The target is a winged helix-turn-helix domain-containing protein from Gammaproteobacteria, and the sequence shown may be just one domain of it. The site is a largely hydrophobic helical surface bordered by loops and a strand.

Target: LTRHEFRLLQCLLAQPERVFSREQLLDAMGVAADAGYERSIDSHIKSVRAKLRVVAADAEPIQTHRGLGYRFSPGHSRCR

Starting binder, an 81-residue minibinder: MSEEEKEALKTLRSFRRMIRSIKRARKKGGGSKKVERAARYLLRAILIVAEQRLRELERKGLSEDLRREYRELIREVRELL

Binder helices 1 and 2 face the target. Every structure and binding effect here is computed, not measured. Each mutant is built on, and compared with, the best design so far, called the template.

## Mutant 1: L42I

Binder L42, in helix 2, rests on target L52 and V55. Is L42I a tighter or a looser binder?

Prediction: Tighter. Isoleucine keeps both partners, while binder S21 reaches target A56 and binder Y41 hydrogen-bonds to the backbone of target F6. The different branching may seat the helices better. L42I enters the template.

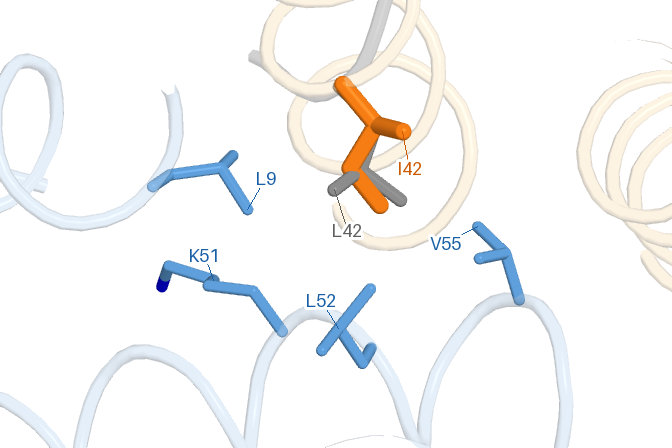
L42I beside target L9, K51, L52 and V55, with the old side chain gray, the new one orange and target residues blue. The close-ups each come from a single predicted structure, whose polar contacts are dashed; the discussion ignores those that don't recur across predictions.

## Mutant 2: S21F+I48V+R53Y

Binder S21 touches target A56, I48 lies against target F6 and Q10, and R53 hydrogen-bonds to the backbone of target A14. Does S21F+I48V+R53Y favor binding or disfavor it?

Prediction: Neither, it seems. Those contacts persist and F21 adds target A59, but binder M18 loses target L13. Gains and losses may cancel.

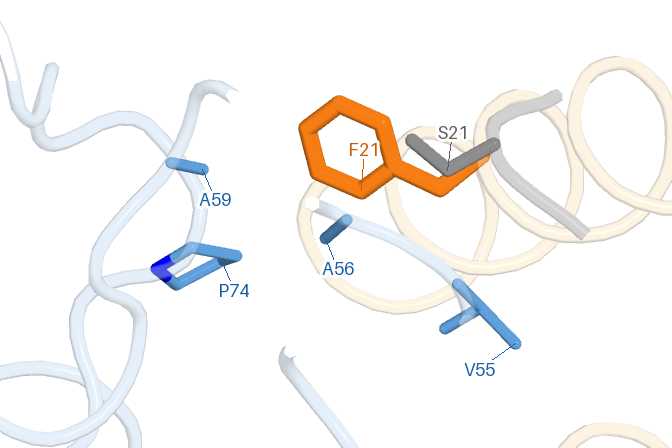
S21F with target V55, A56, A59 and P74.

## Mutant 3: S14D

Binder S14, in helix 1, sits against target P74. What would you expect from S14D?

Prediction: Much weaker binding. Aspartate still meets P74, but binder S21 loses target A56. A carboxylate is probably costly to bury against a proline ring, which cannot compensate for the water it sheds.

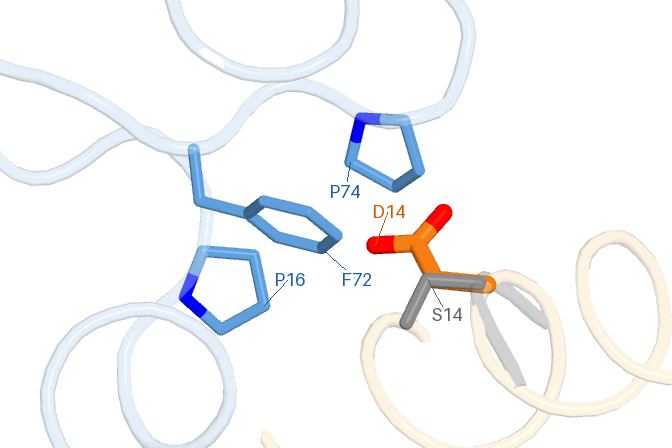
S14D with target P16, F72 and P74.

## Mutant 4: A39G

Binder A39 only grazes target V55. Does A39G tighten or loosen binding?

Prediction: Neither. Glycine grazes V55 too, and although binder I42 loses that valine, the methyl group at 39 seems dispensable.

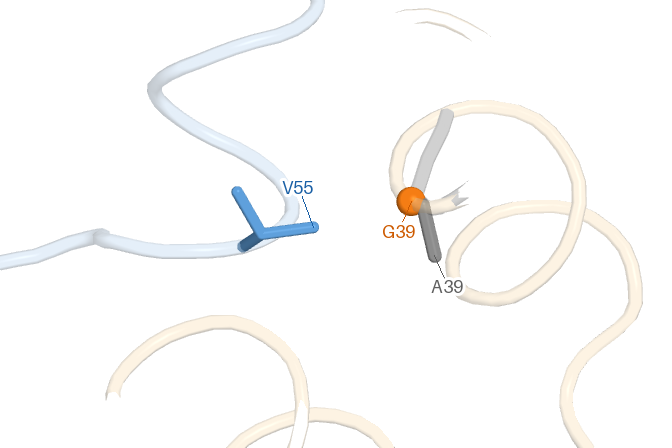
A39G beside target V55.

## Mutant 5: R17Q+A39R

Binder R17 and A39 lightly brush target P74 and V55, respectively. Does R17Q+A39R help binding or hurt it?

Prediction: It hurts badly, and no reliable bound structure emerges. Arginine may be too large for position 39, or R17 may matter more than its light contact suggests.

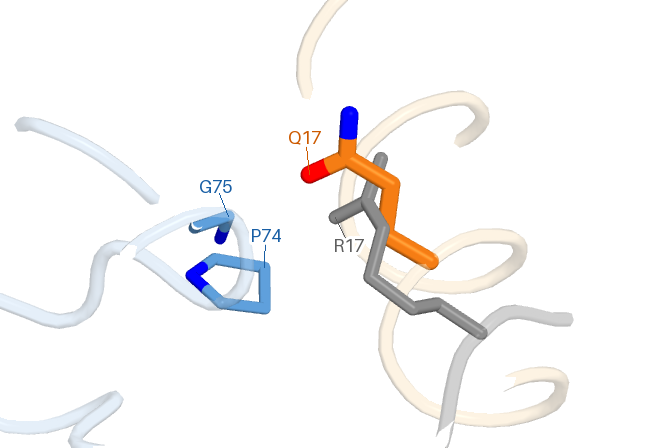
R17Q with target P74 and G75.

## Mutant 6: S21N+Y41F

Binder S21 touches target A56, while Y41 covers target L1, F6 and L9 and hydrogen-bonds to the F6 backbone. What should S21N+Y41F do?

Prediction: Strengthen binding. N21 keeps A56. F41 gives up L1 and the hydrogen bond but lies against target E5, F6, L9, V48 and K51. Without its hydroxyl the ring may settle further into this greasy patch, though N21 could also contribute. Both substitutions carry forward.

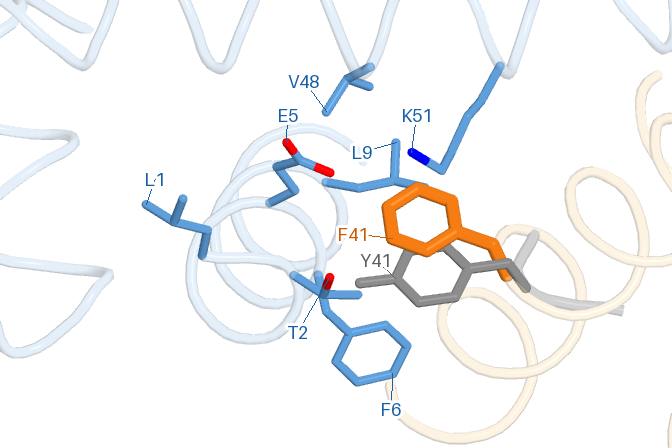
Y41F among target E5, F6, L9, V48 and K51.

## Mutant 7: E7D+V35I

Binder E7 has no lasting target contact, and V35 leans on target V54. Is E7D+V35I tighter or looser?

Prediction: About the same. D7 stays out of the interface and I35 keeps V54, so the extra carbon apparently finds little to do.

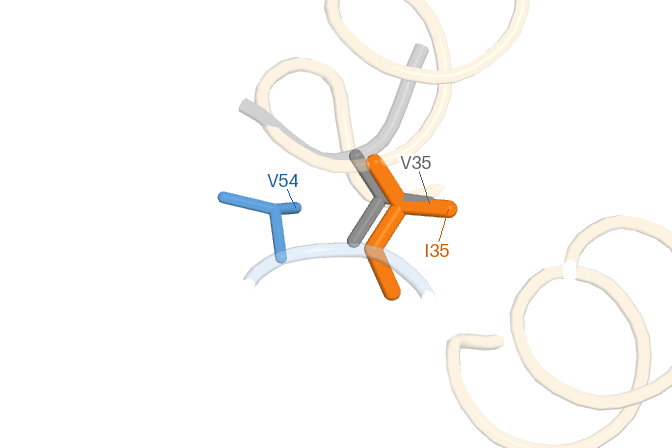
V35I beside target V54.

## Mutant 8: A38S

Binder A38 nestles against target K51 and V54. Does A38S favor binding or disfavor it?

Prediction: Neither, apparently. Serine holds both contacts, suggesting room for a small polar group. The template keeps alanine.

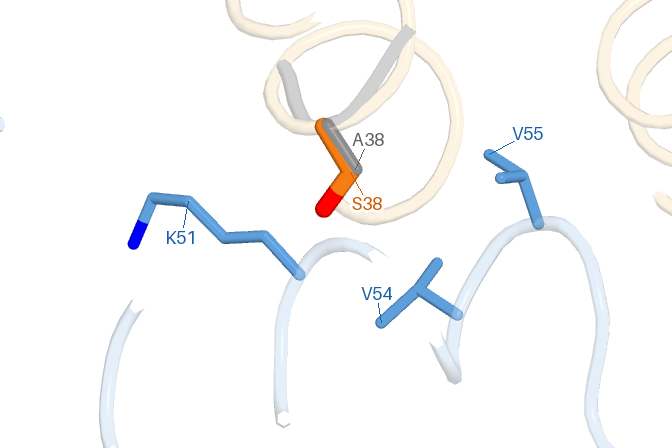
A38S with target K51, V54 and V55.

## Mutant 9: V35I+A38W

Binder V35 and A38 share target V54, and A38 also meets target K51. What would you expect from V35I+A38W?

Prediction: Far weaker binding. W38 keeps both partners, but I35 now only skims target V54 and V55. Since V35I was tolerated in mutant 7, the likelier cause is the bulky indole, perhaps wedging this end of the helix away.

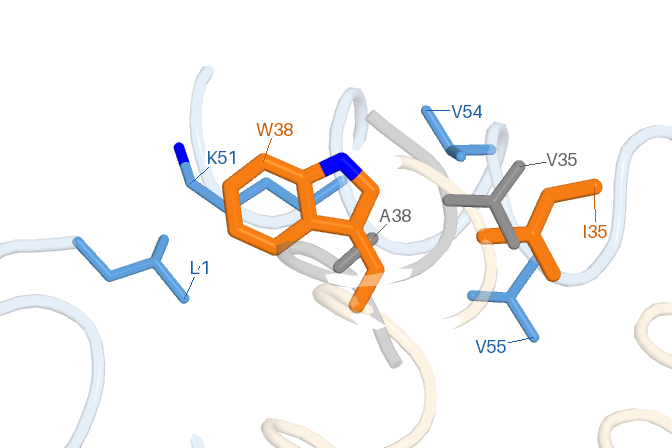
V35I+A38W with target K51, V54 and V55.

## Mutant 10: N21Y

Binder N21, in helix 1, touches target A56. Does N21Y bind more tightly or more loosely?

Prediction: More tightly. Tyrosine spans target A56, A59 and P74 and hydrogen-bonds to the P74 backbone. Binder K10 and T11 also pick up target P16, although M18 loses target L13. A long ring with a polar tip seems well suited to bridging these loops. N21Y joins the template.

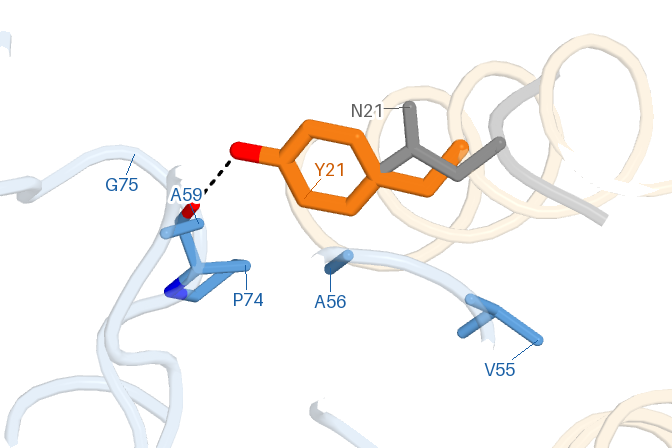
N21Y with target A56, A59, P74 and G75.

## Mutant 11: F41L+R44Q

Binder F41 lies on target E5, F6, L9 and K51, and R44 on target F6. Is F41L+R44Q good or bad for binding?

Prediction: Bad. Q44 still reaches F6, but L41 retains only K51, and binder V49 loses target L13. Leucine probably cannot cover the surface that the ring did.

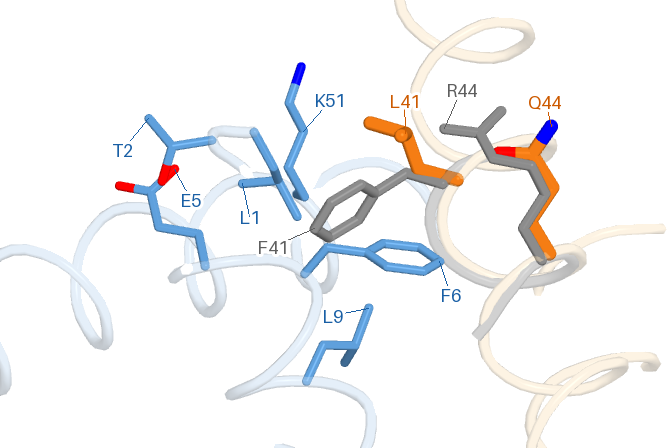
F41L+R44Q with target E5, F6, L9 and K51.

## Mutant 12: R44S

Binder R44 rests against target F6. What happens with R44S?

Prediction: Roughly unchanged binding. Even serine touches F6, so arginine's length and charge seem unnecessary. That points to F41L as the main liability in mutant 11.

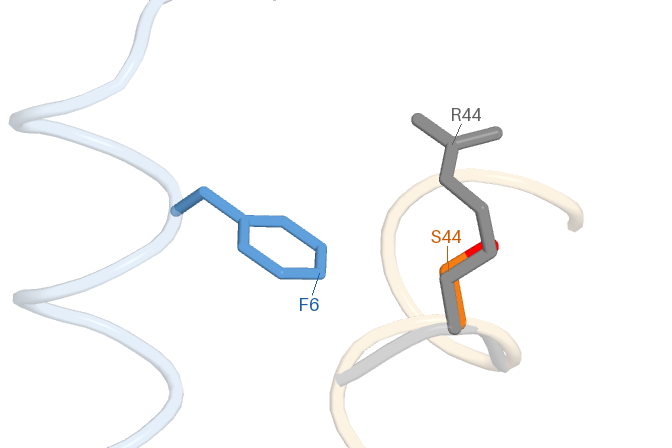
R44S beside target F6.

## Mutant 13: Y21F+V35Q

Binder Y21 bridges target A56, A59 and P74, with a hydrogen bond to the P74 backbone, and V35 touches target V54. Is Y21F+V35Q tighter or looser?

Prediction: Much looser, with no dependable binding pose. The pair removes a hydroxyl and puts a polar amide beside a valine. Phenylalanine at 21 was tolerated in mutant 2, which casts suspicion on V35Q, but neither is tested alone.

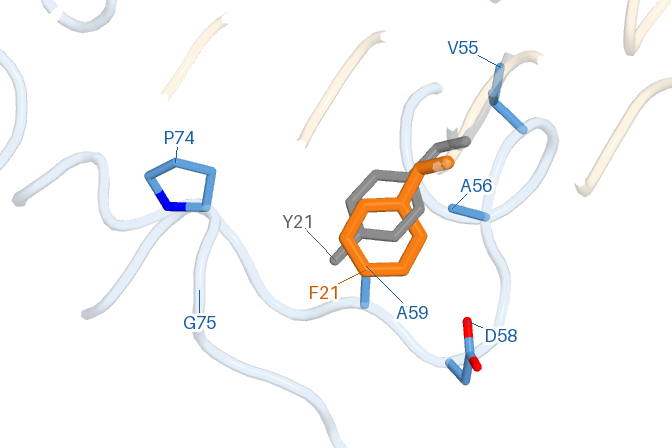
Y21F with target A56, A59, P74 and G75.

## Mutant 14: F15N+A38S+I42F

Binder F15 contacts target L13, A38 contacts target K51 and V54, and I42 contacts target L52 and V55. Does F15N+A38S+I42F favor binding or disfavor it?

Prediction: Favors it. N15 hardly reaches L13 and S38 keeps only V54, but F42 extends across target L9, V48, K51, L52 and V55, and binder M18 gains L52. The ring plausibly fills the hollow between the target helices, though its effect is not isolated. All three substitutions carry forward.

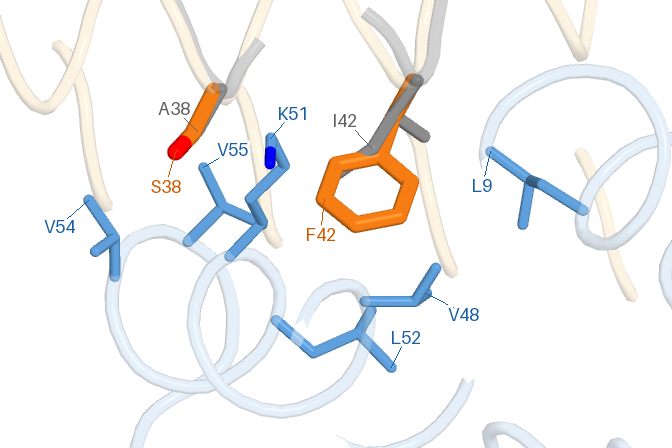
A38S+I42F with target L9, V48, K51, L52, V54 and V55.

## Mutant 15: K10R

Binder K10 lies along target P16 and E17. What would you expect from K10R?

Prediction: Little change in binding. Arginine loses P16 but stays by E17, and either positive side chain may suit this acidic neighbor.

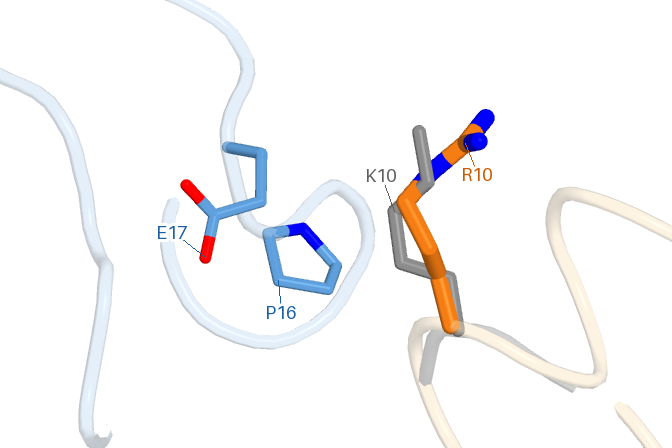
K10R with target P16 and E17.

## Mutant 16: A25E+V35T+Q52R

Binder A25 touches target V55, V35 touches target V54, and Q52 just brushes target Q10. Does A25E+V35T+Q52R tighten or loosen binding?

Prediction: It loosens it greatly, leaving no trustworthy pose. Charged and polar groups facing the target valines are a plausible cause, but Q52R cannot be excluded.

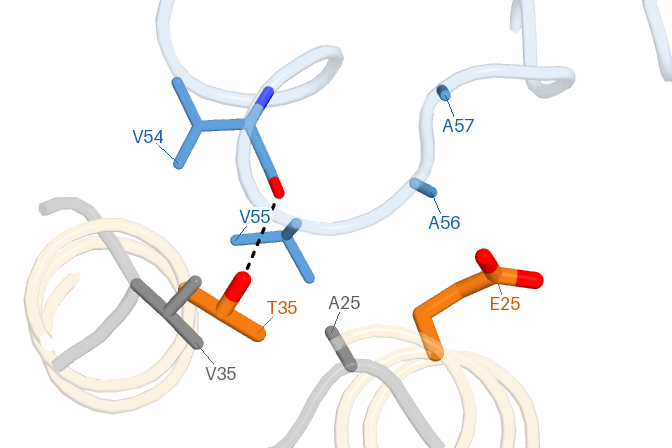
A25E+V35T with target V54, V55, A56 and A57.

## Mutant 17: S38F

Binder S38 touches target V54. Does S38F help binding or hinder it?

Prediction: Neither, it seems. F38 adds target K51, but binder K34 and V35 lose target V54, and M18 loses target L52. The ring appears to trade its neighbors' contacts for its own. Position 38 can therefore accept some bulk, at least in this template.

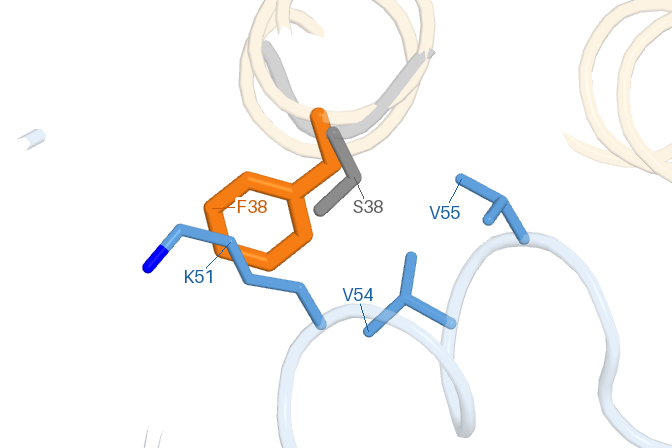
S38F with target K51, V54 and V55.

## What this target wants

The best design is mutant 14, which carries F15N+S21Y+A38S+Y41F+L42F relative to the start. It is predicted to bind far better than the starting binder, with a confidently modeled interface.

Final binder: MSEEEKEALKTLRSNRRMIRYIKRARKKGGGSKKVERSARFFLRAILIVAEQRLRELERKGLSEDLRREYRELIREVRELL

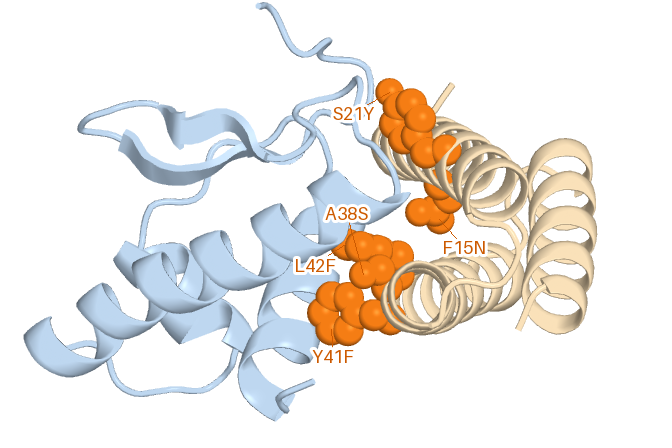
The final complex, with the target pale blue, the binder pale orange and side chains that differ from the start as orange spheres.

The predictions favor an aromatic core on binder helix 2, with F41 and F42 covering the surface around target F6, L9, K51, L52 and V55. Binder A45, I48 and V49 continue this nonpolar face toward target Q10 and A14. On helix 1, they favor tyrosine at 21, which reaches target A56 and A59 and hydrogen-bonds to the P74 backbone, with M18 packed on target L52, F72 and P74.

Around that core, the models favor a small, uncharged residue at binder position 14 and nonpolar ones at 25 and 35, facing target V55 and V54. Alanine or serine suffices at 38, while 10 takes lysine or arginine and 44 tolerates serine.

The clearest thing to avoid is aspartate at 14. Tryptophan at 38, leucine at 41, R17Q, A39R and polar residues at 25 or 35 are also suspect, though their predicted losses all come from combined substitutions.